A minibinder for the UPF0102 protein SAMN04487830_10365

The target is the UPF0102 protein SAMN04487830_10365, from Eubacteriales.

Target sequence: MNSRKQGNDFEKLAANFLKTQGMTILKLNFYCKMGEVDIIAKDEEYLVFVEVKYRKSSAKGSGFEAVNFNKMRKISRVADYYMFSHHYSGDTNVRFDVVVIEEGHLKHLKNAFEYIPVC

Starting binder sequence: SNRVISDEPLVVIYRKEGLLRARIVPAGELLDRNEIRRAGGEVLLIIEVKDRADAERVAKGVVAMN

Here is the predicted structure of the unmutated complex.
């Protein structure tokens, strides 16, 4: 069994869950020169960029684990690239979500972080 | 933990004999992951859902991935 194939299976399962919740899946495993994002989807008026995070069993406190700032910045640049290359307008509603998988348990965190502007 | 009781219904996604499968566990009922493993399954995800209708939508979506 290929470990890369297993990772893709979890992202596909997460995308399928989002789809059952009313979202439209646009891309899986989107890569560009700015970085990568696990899922690009549409939820009502929002274009949504979703990061899937895996947590092993953890005795280290909070059930919430934020995506670090560097990852947020990279995902923001991927969003810029995707929107430009697919002709989205500047008034497009954009949202950044996280799907956390911890000990097999999946949680979908809507609007988990904000867009990081280029500075 | 291998033994889970939730106030919400659960959908357990597992692989058995090369196929993705889903089991709905009603709210308040015991999920024992080892029961699935002893039957030859590999537990992949456990998802809390709002109600039985939502559980059925999720379960159907899993089966459709095969």
């Amino acid at each position: 069994m290929n470990s890369r194939k297993q990772g893709n299976d979890f992202e596909k399962l997460a995308a399928n869950f989002l789809k059952t919740q009313g979202m439209t899946i646009l891309k899986l495993n989107f890569y560009c020169k700015m970085g990568e994002v696990d899922i690009i989807a549409k939820d009502e008026e929002y274009l949504v960029f979703v990061e899937v995070k895996y947590r092993k069993s953890s005795a280290k406190g909070s059930g919430f684990e934020a995506v670090n700032f560097n990852k947020m910045r990279k995902i923001s640049r991927v969003a810029d690239y995707y929107m430009f290359s697919h002709h989205y307008s500047g008034d497009t509603n954009v949202r950044f979500d996280v799907v956390v998988i911890e000990e097999g348990h999946l949680k979908h965190l809507k609007n988990a972080f904000e867009y990081i502007p280029v500075c | 933990s291998n033994r889970v009781i939730s106030d919400e219904p659960l959908v357990v996604i597992y692989r058995k004999e090369g196929l993705l499968r889903a089991r709905i566990v009603p709210a308040g009922e015991l999920l024992d992951r080892n029961e699935i493993r002893r039957a030859g399954g590999e537990v992949l995800l456990i998802i809390e859902v709002k109600d039985r209708a939502d559980a059925e939508r999720v379960a159907k979506g899993v089966v459709a991935m095969n």

All structures and changes in binding described here are computed, not measured.

The first variant carries D54E, and its predicted effect on binding is unfavorable. D54, in the binder's second helix, hydrogen-bonds to the target's Q21. Glutamate keeps the charge but reaches farther, which may fit this spot poorly, though the variant has no reliable pose to confirm it. The starting design remains the running best.

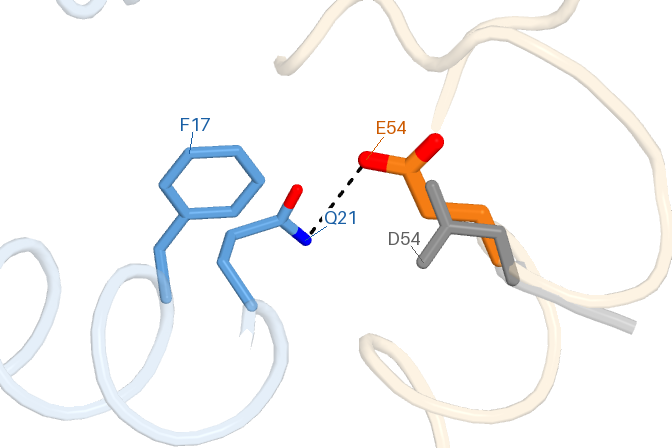
D54E beside the target's F17 and Q21, with the old side chain gray, the new one orange and target residues blue. The close-ups each come from a single predicted structure, whose polar contacts are dashed; the text goes by what most predictions agree on, which may be fewer bonds.

Binding after E42K is predicted to be stronger. E42, in the binder's third strand, only grazes the target's Q6, and lysine finds no lasting partner. The charge reversal may suit the acidic residues nearby on the target, but no contact explains the gain. This variant becomes the running best.

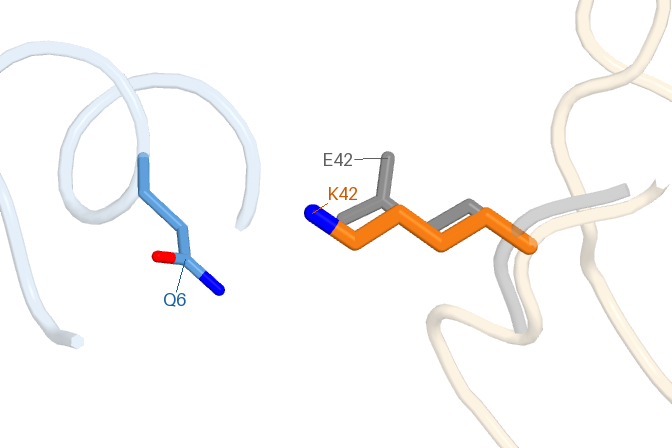
E42K with the target's Q6.

Computed affinity following I47M turns out much lower. I47, also in the third strand, rests against the target's F17 and L106, whereas the methionine variant cannot be placed with confidence. Branched isoleucine favors a strand and probably fills this nonpolar site better than a long, flexible chain. I47 stays.

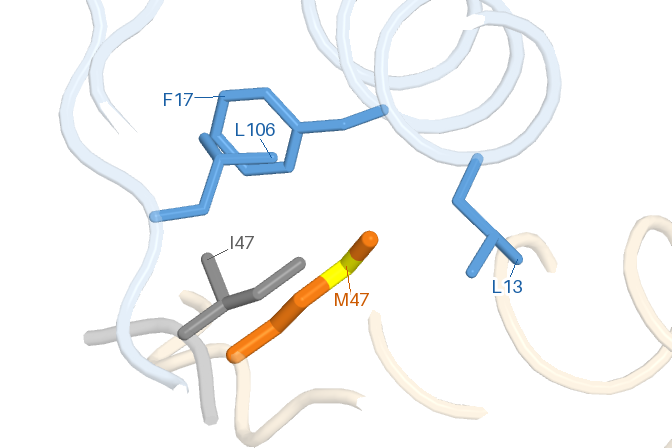
I47M with the target's L13, F17 and L106.

L20D and I46V together are flagged for a possible large loss of affinity. L20, in the binder's second strand, lies at the edge of the target's L13. I46 pairs its backbone with the target's G104 and L106 and leans on H105. The variant's pose is uncertain. A charge beside nonpolar L13 could be costly, as could a shorter side chain at 46, but the edits cannot be separated. Both are dropped.

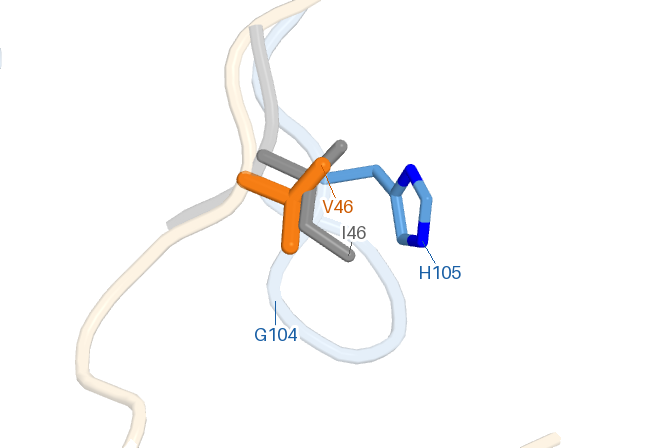
I46V with the target's G104 and H105.

L20M alone is strongly unfavorable for predicted binding. Methionine makes fuller contact with the target's L13 than leucine does, and the binder's L45 gains contact with the target's G104, while binder V4 leaves target H105. These shifts hardly explain so large a loss. Leucine's shape may matter for supporting the binder's own fold, and it is retained.

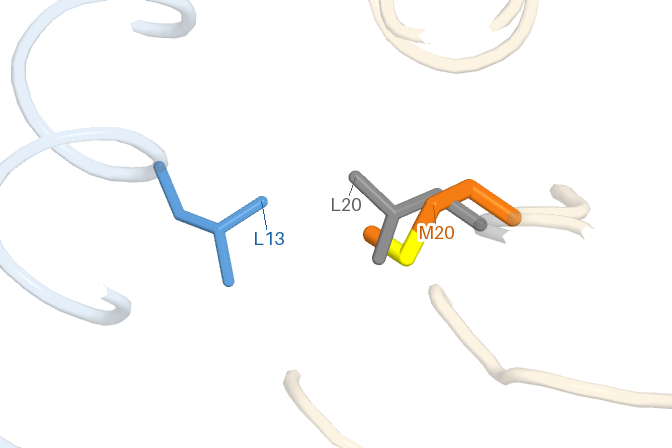
L20M with the target's L13.

Modelled binding after R15K is weaker. R15, in the binder's first strand, brushes the target's D9, while lysine holds no persistent contact. Both are positive, but arginine's longer reach and broader charged group may serve better near this aspartate. The running best is unchanged.

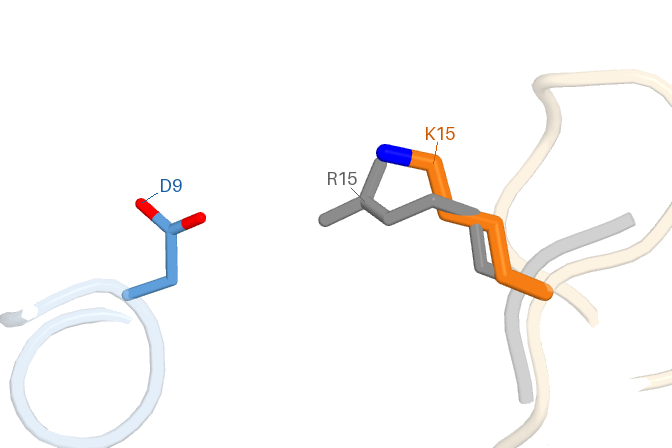
R15K with the target's D9.

Predicted affinity following G61S turns out much higher. G61, in the second helix, hydrogen-bonds to the target's N16 through its backbone. Serine also bonds to N16, now with a hydroxyl available, and the binder's V58 gains contact with the target's T20. A small polar side chain seems well matched to the asparagine, and replacing glycine may also steady the helix. G61S joins E42K in the running best.

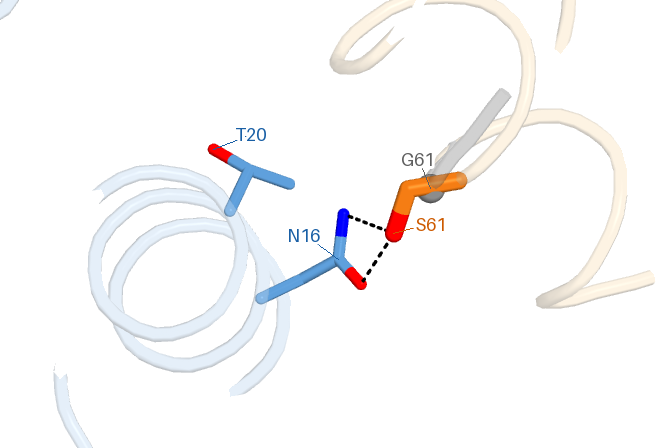
G61S with the target's N16 and T20.

With I13M, the prediction flags a large loss of affinity. The binder's I13, in the first strand, sits against the target's L13, and with methionine no dependable binding arrangement emerges. Nonpolar character alone appears insufficient, perhaps because the branched shape supports both the strand and the contact. The edit is discarded.

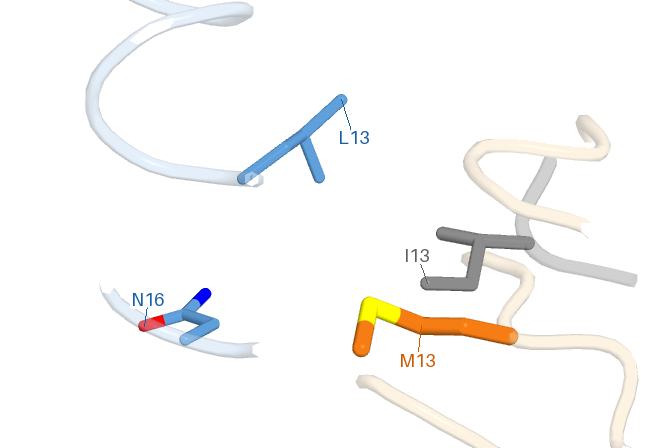
Binder edit I13M with the target's L13 and N16.

The computed effect of V4Q is roughly neutral. V4, in the loop at the binder's N-terminus, lies against the target's H105, and glutamine hydrogen-bonds to it instead. Histidine accepts either kind of partner, and the exchange appears to be about even. The running best keeps valine.

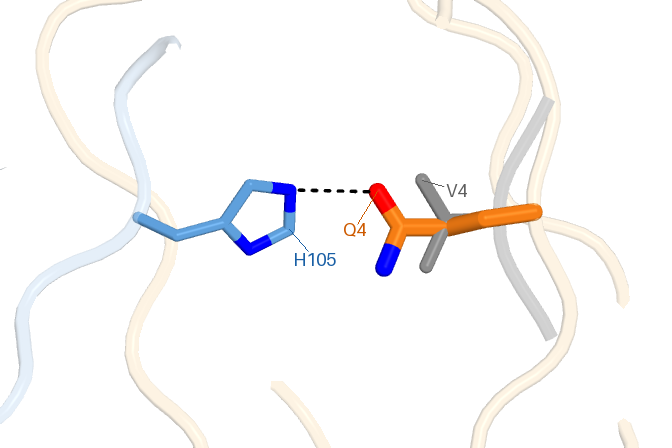
V4Q with the target's H105.

Binding after R57W is expected to be much weaker. R57, in the second helix, makes only glancing contact with the target's T20. Tryptophan replaces a flexible, charged chain with a rigid ring system that may crowd this edge of the target's helix, although the variant's pose is too uncertain to say. R57 stays.

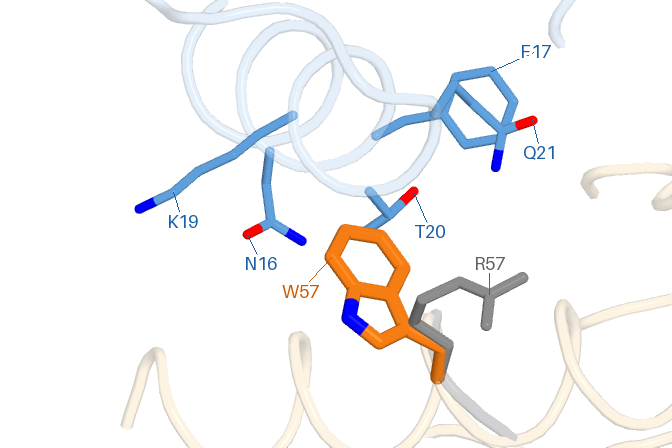
R57W laid onto the earlier design's pose, with the target's N16, F17, K19, T20 and Q21.

Modelled affinity following S1M turns out about the same. The backbone of the binder's S1 hydrogen-bonds to the target's E103, which methionine only skims. Chain ends are often mobile, so this bond probably contributes little. The edit is not carried forward.

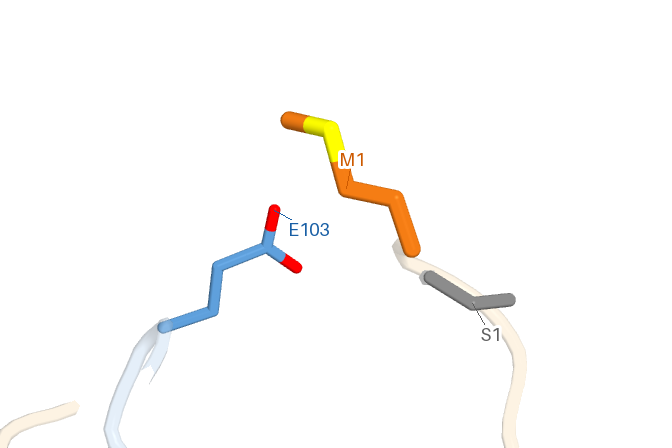
S1M with the target's E103.

V58W is flagged for a possible loss of affinity. V58, in the second helix, nestles against the target's F17 and T20. Tryptophan keeps these and adds N16, and the binder's L20 meets the target's D9. However, the binder's S1, V4 and L45 lose their contacts with the target's E103, H105 and F10, respectively. The large ring seems to gain local contact by shifting the binder elsewhere. Valine is retained.

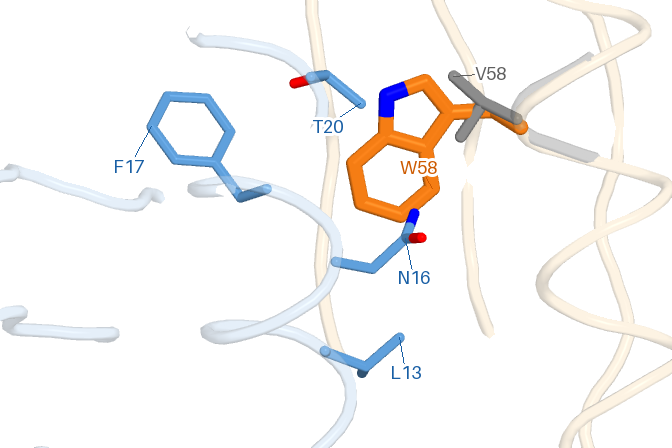
V58W with the target's L13, N16, F17 and T20, the old binder laid onto the new pose.

The predicted effect of I46E is strongly unfavorable. Glutamate preserves the backbone pairing with the target's G104 and L106, still lies against H105, and adds a hydrogen bond to it. The binder's L45 also gains the target's G104. Yet the binder's S1 and R33 lose their bonds to the target's E103, and V4 loses H105. A negative charge here may be costly to bury and may disturb the neighboring contacts. I46 stays.

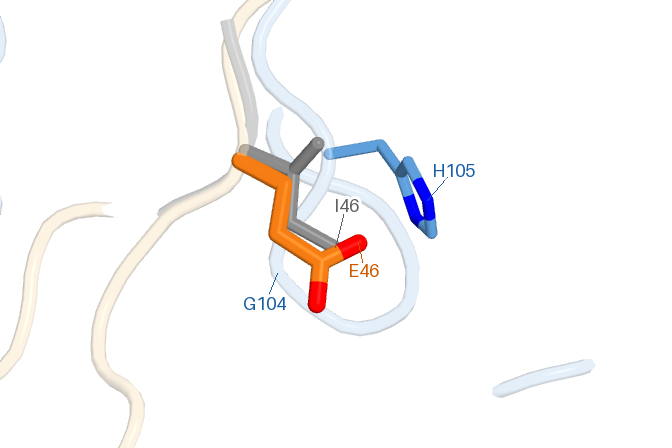
I46E with the target's G104 and H105.

Computed binding after I13G is much weaker. Glycine removes the side chain that meets the target's L13, and the binder's placement becomes unreliable. Together with the methionine result, this suggests that the position needs isoleucine's shape as well as its bulk. The running best stands.

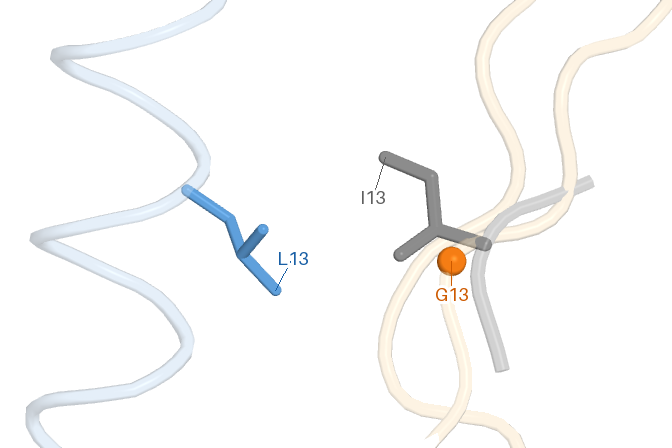
Binder edit I13G with the target's L13.

Predicted affinity following L20V and L44E turns out much lower. The binder's L44, in the third strand, presses on the target's L13, which L20 borders. The variant yields no trustworthy pose. Glutamate is a poor chemical match for leucine, but every variant that changes position 20 also fares much worse, so the loss cannot be assigned to either edit. Neither is kept.

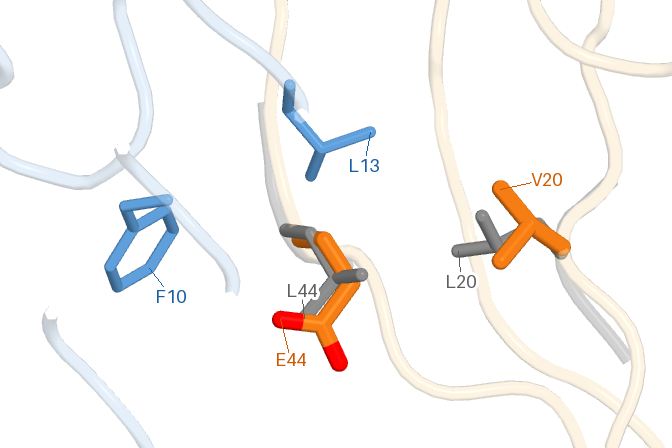
L44E and L20V with the target's F10 and L13.

V4E and V62F together are flagged for a possible gain in affinity. Glutamate at 4 trades valine's nonpolar contact with the target's H105 for a hydrogen bond. In the second helix, V62 scarcely reaches the target's N16, whereas phenylalanine spreads across L13, N16 and F17. Meanwhile the binder's S1 and D54 lose their bonds to the target's E103 and Q21, and I47 loses the target's L106. The ring's broader coverage is a plausible source of the gain, but neither edit is tested alone. Both enter the running best.

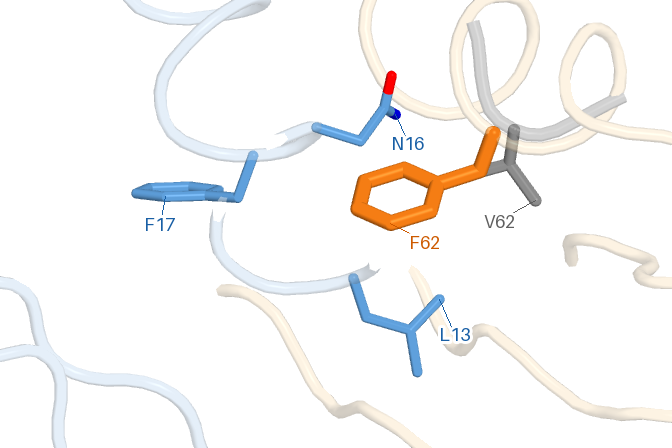
V62F with the target's L13, N16 and F17.

This variant, carrying V4E, E42K, G61S and V62F, is the best overall. It is predicted to bind much more strongly than the starting design, with a confidently modelled interface.

Final binder sequence: SNREISDEPLVVIYRKEGLLRARIVPAGELLDRNEIRRAGGKVLLIIEVKDRADAERVAKSFVAMN

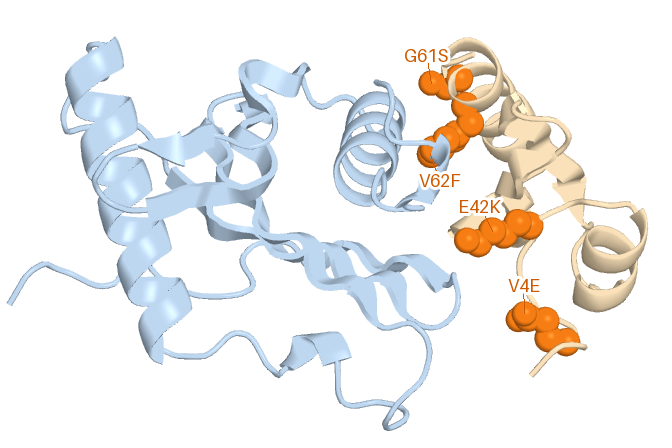
The final complex, with the target pale blue, the binder pale orange and the side chains that differ from the start as orange spheres.

The predictions favor a binder that pairs a strand with the target's G104 and L106 while covering the nonpolar surface formed by F10, L13, F17 and I101. Binder residues L44, L45, I46 and I47 carry this part of the interface, with I13 and L20 alongside. Isoleucine is preferred at 13, 46 and 47, and leucine at 20.

Along the binder's second helix, the favored arrangement is a small hydrogen-bonding serine at 61 facing the target's N16, a compact valine at 58, and F62 and M65 lying over the target's L13 and N16. At the margins, the binder's R57 bonds to the backbone of the target's T20, and R33 to the target's E103 and H105. The binder also does better with arginine than lysine at 15, lysine than glutamate at 42, and aspartate than glutamate at 54. Positions 1 and 4 appear tolerant.

The predictions disfavor methionine at binder positions 13, 20 and 47, glycine at 13, a negative charge at 46, and tryptophan at 57 or 58. An added contact is no guarantee of improvement, and seems to help only when the rest of the interface can accommodate it.